Reviewing an antibody Fv against an Actinomadura winged helix-turn-helix protein

A leucine at the end of a helix marks this site, touched by both chains of the starting antibody. It belongs to a winged helix-turn-helix domain-containing protein from Actinomadura madurae, and lies beside a largely hydrophobic patch with a few charged residues at its edges. All structures and outcomes here come from computer prediction, and none from experiment.

The target sequence: MDLTPTEYALLRYLMLNAGRVVTKEEILREVWKYAFSGETTVVETYVGYLRRKLDPLGTPLIVTRRGRGYQLRATE

The starting design, the first lead: VH: EVQLVESGGGLVQPGGSLRLSCAASGFTFSSYWMHWVRQAPGKGLEWVARIDPGDGDTRYADSVKGRFTISADTSKNTAYLQMNSLRAEDTAVYYCAKANLKTFLDVISVWGQGTLVTVSS VL: DIQMTQSPSSLSASVGDRVTITCRASQDISYDVINLLAWYQQKPGKAPKLLIYWGKFRASGVPSRFSGSGSGTDFTLTISSLQPEDFATYYCQQSKSSLLTFGQGTKVEIK

Antibody residues carry H: for the heavy chain or L: for the light chain, and are numbered sequentially along each. Residues without a prefix are the target's, including that leucine, Leu57.

The first candidate has glutamate in place of H:Lys102, a CDR-H3 residue that grazes Asp2. Predicted affinity falls, and no reliable pose emerges. Losing a positive charge near Asp2 is a plausible cause, perhaps compounded by adding a negative one.

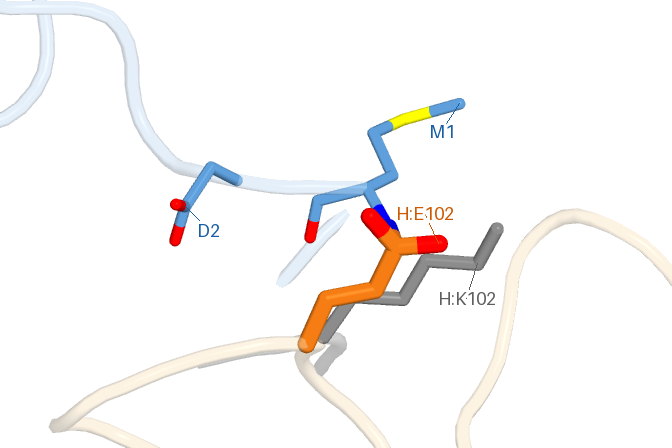
Glutamate in place of H:Lys102 near Met1 and Asp2, with the old side chain gray, the new one orange and target residues blue. These views use one predicted model apiece and draw its polar contacts as dashes; the text goes by what most predictions agree on, which may be fewer bonds.

The second candidate puts threonine in place of H:Asn100, H:Asp106 and H:Ser109, and isoleucine in place of H:Phe104, all in CDR-H3. H:Asn100 hydrogen-bonds to the Lys53 backbone and rests against Leu57, H:Ser109 brushes Leu57, and the other two lack lasting contacts. Predicted affinity is essentially unchanged, so the lead stays. H:Thr100 meets Pro56 and Leu57 without the hydrogen bond, and H:Thr109 also meets Leu57. With light-chain contacts shifting too, gains and losses may cancel.

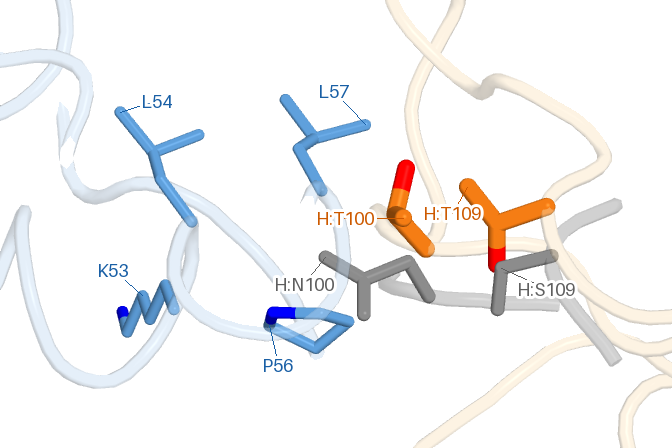
Threonine in place of H:Asn100 and H:Ser109, with Lys53, Leu54, Pro56 and Leu57.

Next comes serine in place of H:Val107, which lies against Leu57 from CDR-H3. The substitution is computed to be unfavorable, and the pose becomes uncertain. A small polar side chain probably covers the leucine less well than valine does.

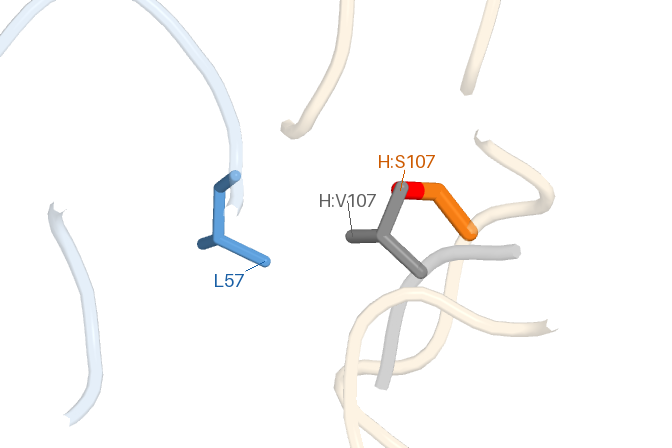
Serine in place of H:Val107, beside Leu57.

In CDR-L2, valine goes in place of L:Trp54, whose ring contacts Leu11 and Leu54. Predicted affinity falls steeply, with no dependable pose. Valine likely cannot span the two leucines as the broad indole does.

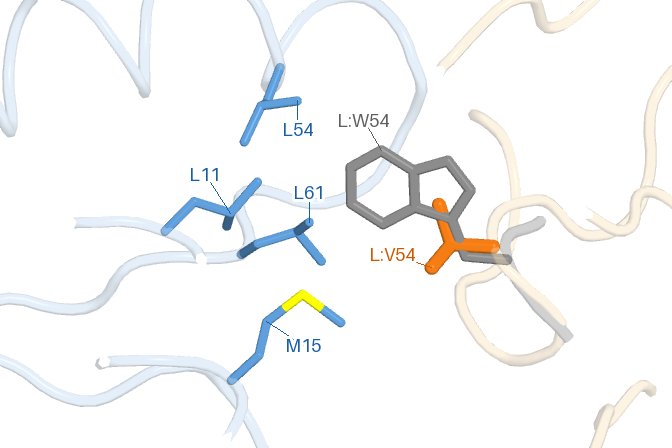
Valine in place of L:Trp54, among Leu11, Met15, Leu54 and Leu61.

The fifth candidate combines arginine in place of H:Asn100, leucine in place of H:Lys102, glycine in place of H:Thr103 and tyrosine in place of L:Ile34. The old heavy-chain residues touch Lys53, Leu57 and Asp2, while L:Ile34 in CDR-L1 meets Met15. It scores far below the current lead and has no settled pose. Polar contacts may be lost or the Met15 region crowded, but the causes cannot be separated.

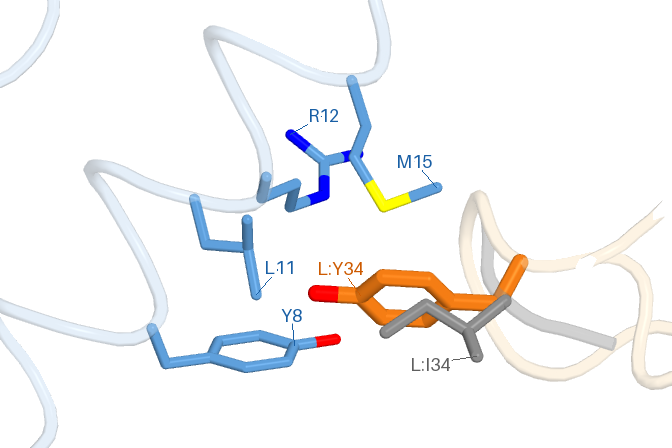
Tyrosine in place of L:Ile34, with Tyr8, Leu11, Arg12 and Met15.

Another set brings histidine in place of H:Leu101, proline in place of H:Phe104, threonine in place of L:Tyr53 and arginine in place of L:Lys56. H:Leu101 skims Lys53 and Leu54, H:Phe104 has no regular partner, L:Tyr53 contacts Leu57, and L:Lys56 contacts Thr75. Together they are predicted to diminish binding, leaving the pose unresolved. Reduced cover over Leu57 or a proline-constrained loop could each contribute.

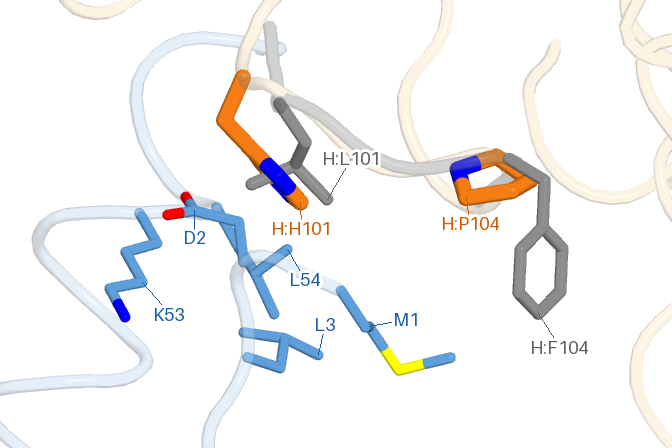
Histidine in place of H:Leu101 and proline in place of H:Phe104, overlaid on the lead's pose near Met1, Asp2, Leu3, Lys53 and Leu54.

The seventh candidate has tryptophan in place of L:Tyr53, the framework residue against Leu57. Predicted affinity rises, and this becomes the current lead. Tryptophan keeps Leu57 and also reaches Leu54, so the larger ring probably buries more hydrophobic surface.

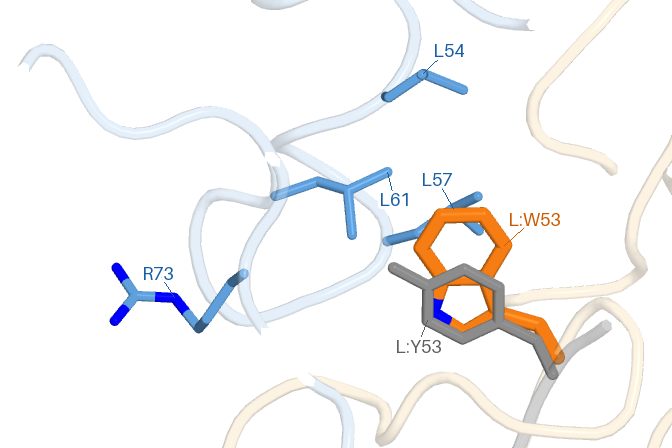
Tryptophan in place of L:Tyr53, with Leu54, Leu57, Leu61 and Arg73.

On this lead, threonine goes in place of H:Lys102, which lightly touches Met1 and Asp2. The candidate scores below the lead. Threonine hydrogen-bonds to Asp2 and the Met1 backbone, while H:Asn100 loses its bond to Lys53. The new contacts do not explain the decline, though, as with glutamate, the missing positive charge may matter.

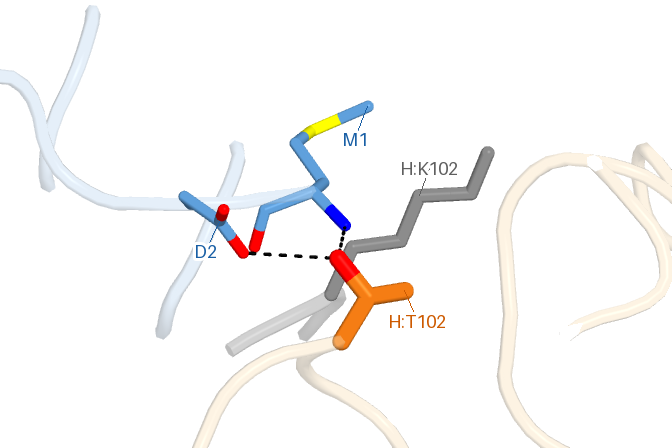
Threonine in place of H:Lys102, beside Met1 and Asp2.

Phenylalanine in place of L:Trp54 changes the ring lying on Leu11 and Leu54. The substitution is computed to be strongly unfavorable and yields no trustworthy pose. Taken with valine, this suggests that the position needs the size and shape of tryptophan, beyond simply being hydrophobic or aromatic.

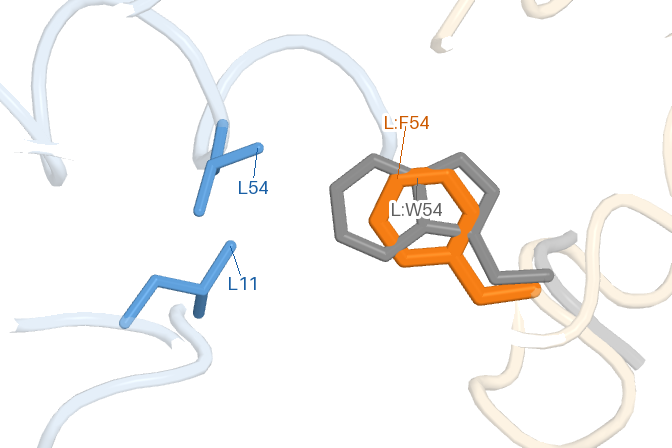
Phenylalanine in place of L:Trp54, with Leu11 and Leu54.

The tenth candidate carries proline in place of L:Ala59, a CDR-L2 residue just within reach of Leu57 and Gly58. Predicted affinity falls. Proline makes no lasting contact, neighboring L:Ser60 loses both its backbone hydrogen bond to Leu57 and its Gly58 contact, and H:Val107 leaves Leu57. The rigid ring may disturb the backbone arrangement that supports this bond.

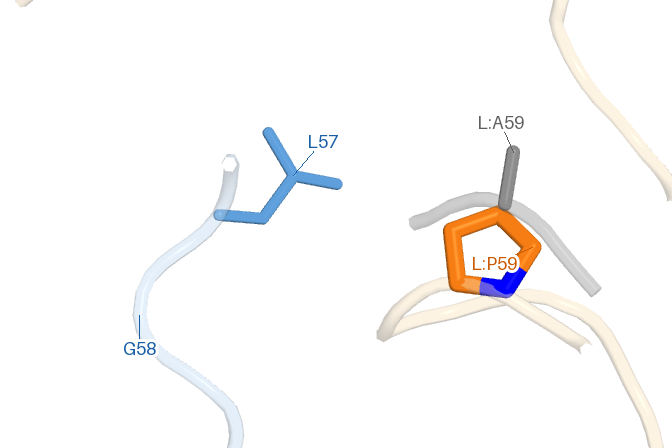
Proline in place of L:Ala59, near Leu57 and Gly58.

Four light-chain substitutions follow: asparagine in place of L:Tyr31, phenylalanine in place of both L:Ile34 and L:Trp54, and serine in place of L:Arg58. The old residues contact, respectively, Tyr8, Met15, the Leu11 and Leu54 pair, and the Thr75 backbone. This candidate scores far below the current lead, without a credible pose. Phenylalanine in place of L:Trp54 causes a large drop alone and could suffice here, so little is learned about the others.

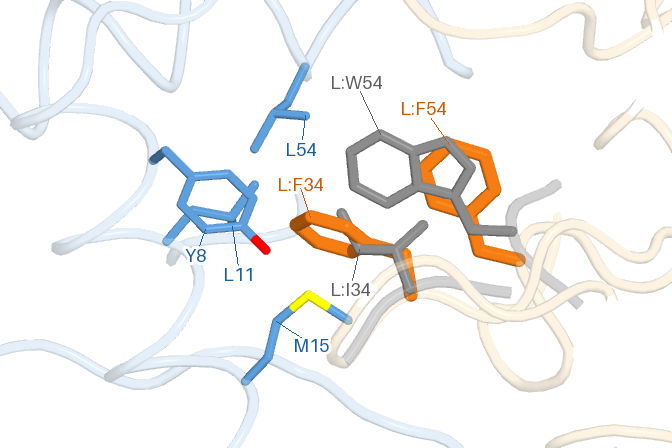
Phenylalanine in place of L:Ile34 and L:Trp54, with Tyr8, Leu11, Met15 and Leu54.

The twelfth candidate has arginine in place of H:Leu101, histidine in place of L:Arg58, leucine in place of L:Ala59 and threonine in place of L:Ser60. H:Leu101 grazes Lys53, L:Arg58 hydrogen-bonds to the Thr75 backbone, L:Ala59 brushes Leu57 and Gly58, and L:Ser60 touches Gly58 and bonds to Leu57 backbone to backbone. The combination is predicted to diminish binding. H:Arg101 forms a salt bridge with Asp2, L:Leu59 meets Leu57 and L:Thr60 bonds to the Thr59 backbone, but both original hydrogen bonds disappear. Those losses may outweigh the additions.

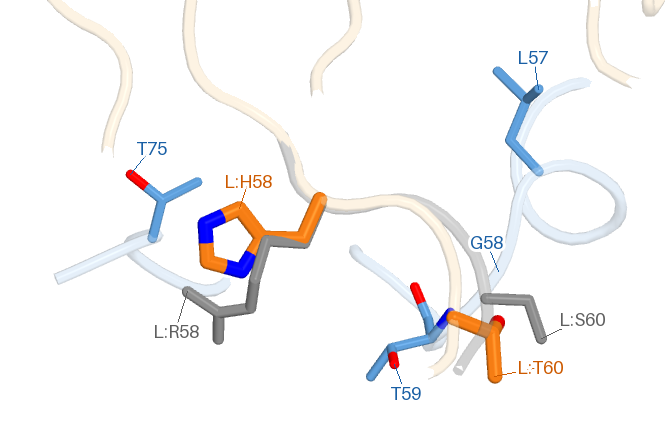
Threonine in place of L:Ser60 and histidine in place of L:Arg58, with Leu57, Gly58, Thr59 and Thr75.

In CDR-L1, isoleucine goes in place of L:Asp32, which hydrogen-bonds to Tyr8, forms a salt bridge with Arg12 and sits against both. Predicted affinity falls sharply, and the pose is indeterminate. Isoleucine can make neither polar interaction, which likely accounts for the drop.

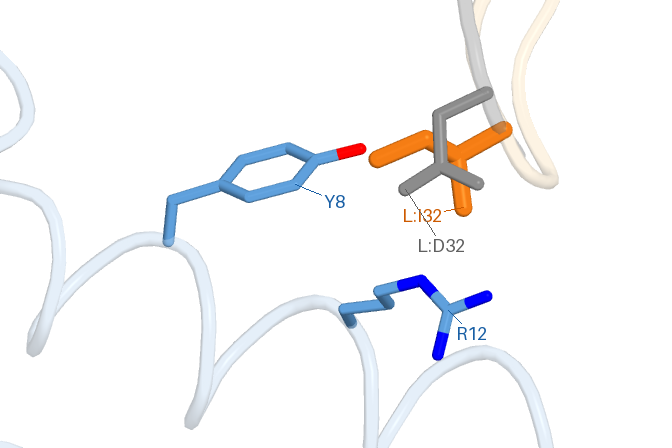
Isoleucine in place of L:Asp32, overlaid on the lead's pose beside Tyr8 and Arg12.

Back in CDR-H3, serine goes in place of H:Thr103, which has only marginal contact with Asp2 in the current lead. The substitution is computed to be favorable and is carried forward. Serine sits against Asp2 and hydrogen-bonds to it, although L:Ser60 slips off Gly58. Removing the methyl group may let the hydroxyl approach the aspartate more easily.

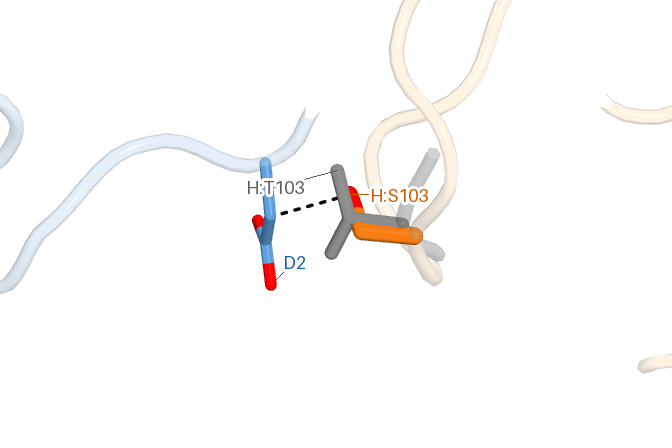
Serine in place of H:Thr103, beside Asp2.

The fifteenth candidate combines isoleucine in place of H:Phe104, glutamate in place of H:Asp106, tyrosine in place of L:Trp53 and alanine in place of L:Ser60. Neither heavy-chain residue has a lasting contact, L:Trp53 now touches Leu54, Leu57 and Leu61, and L:Ser60 makes the backbone bond to Leu57. It scores above the current lead and replaces it. The restored tyrosine touches only Leu57, alanine preserves the backbone bond, and the new heavy-chain residues remain out of steady contact. Elsewhere, H:Tyr32 gains Met1, while H:Asn100 loses its Lys53 bond and L:Ile34 loses a Tyr8 contact. These contacts do not explain the gain, and no single substitution can be credited.

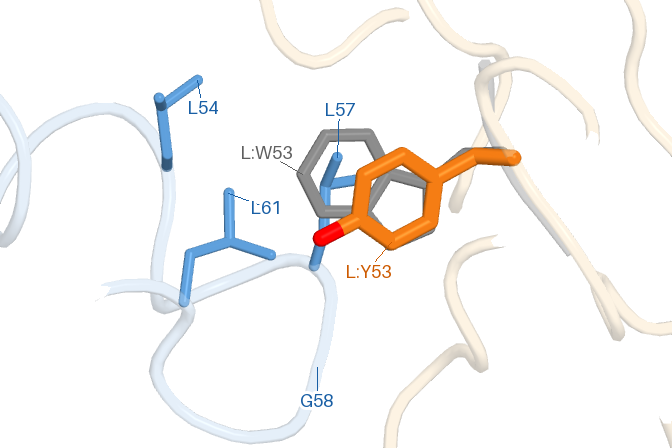
Tyrosine in place of L:Trp53, with Leu54, Leu57, Gly58 and Leu61.

The next candidate has tyrosine in place of H:Leu101, isoleucine in place of H:Ser103, glycine in place of L:Tyr31 and leucine in place of L:Lys56. In order, the old residues rest on Met1, hydrogen-bond to Asp2, graze Tyr8 and contact Thr75. The set is predicted to diminish binding greatly, and no clear pose results. Losing the hydroxyl that engages Asp2 is one possible cause among several.

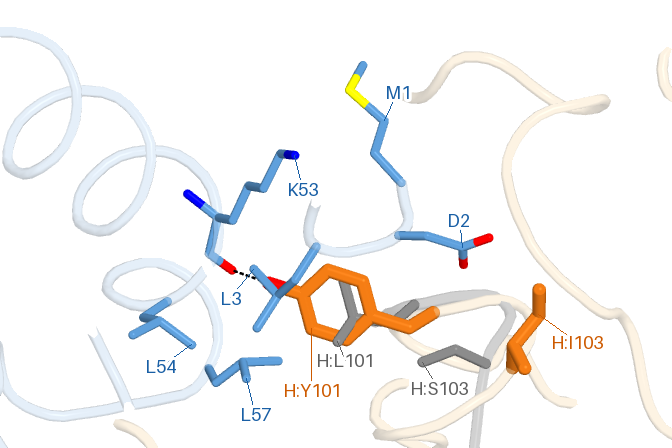
Tyrosine in place of H:Leu101 and isoleucine in place of H:Ser103, with Met1, Asp2, Leu3, Lys53, Leu54 and Leu57.

The best design overall is the fifteenth candidate, which scores far above the start and has a confidently predicted interface. It differs from the start by H:Ser103, H:Ile104, H:Glu106 and L:Ala60.

Its sequence: VH: EVQLVESGGGLVQPGGSLRLSCAASGFTFSSYWMHWVRQAPGKGLEWVARIDPGDGDTRYADSVKGRFTISADTSKNTAYLQMNSLRAEDTAVYYCAKANLKSILEVISVWGQGTLVTVSS VL: DIQMTQSPSSLSASVGDRVTITCRASQDISYDVINLLAWYQQKPGKAPKLLIYWGKFRAAGVPSRFSGSGSGTDFTLTISSLQPEDFATYYCQQSKSSLLTFGQGTKVEIK

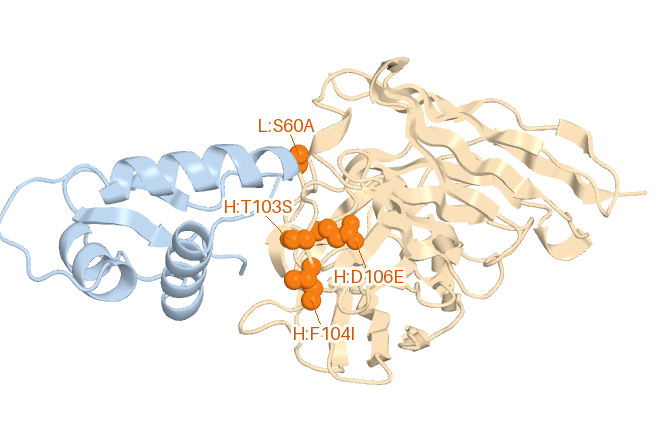
The whole final complex, with the target pale blue, the antibody pale orange and side chains that differ from the start as orange spheres.

For this target, the predictions favor hydrophobic cover with polar partners at its edges. L:Trp54 should span Leu11 and Leu54, and L:Asp32 should supply a carboxylate to Tyr8 and Arg12. Leu57 suits nonpolar contact from H:Val107 and an aromatic at L:53, where tryptophan improves on tyrosine in isolation although the best design uses tyrosine. Its backbone also pairs with L:60, whether serine or alanine. Near Asp2, the predictions favor a small hydroxyl at H:103 and lysine at H:102. L:Val33, L:Ile34 and L:Phe57 cover Met15 and its surroundings, though none is tested alone.

The predictions argue against a smaller side chain at L:54, a hydrophobic one at L:32, serine at H:107, proline at L:59, and glutamate or threonine at H:102. Extra hydrogen bonds or salt bridges do not by themselves ensure higher predicted affinity.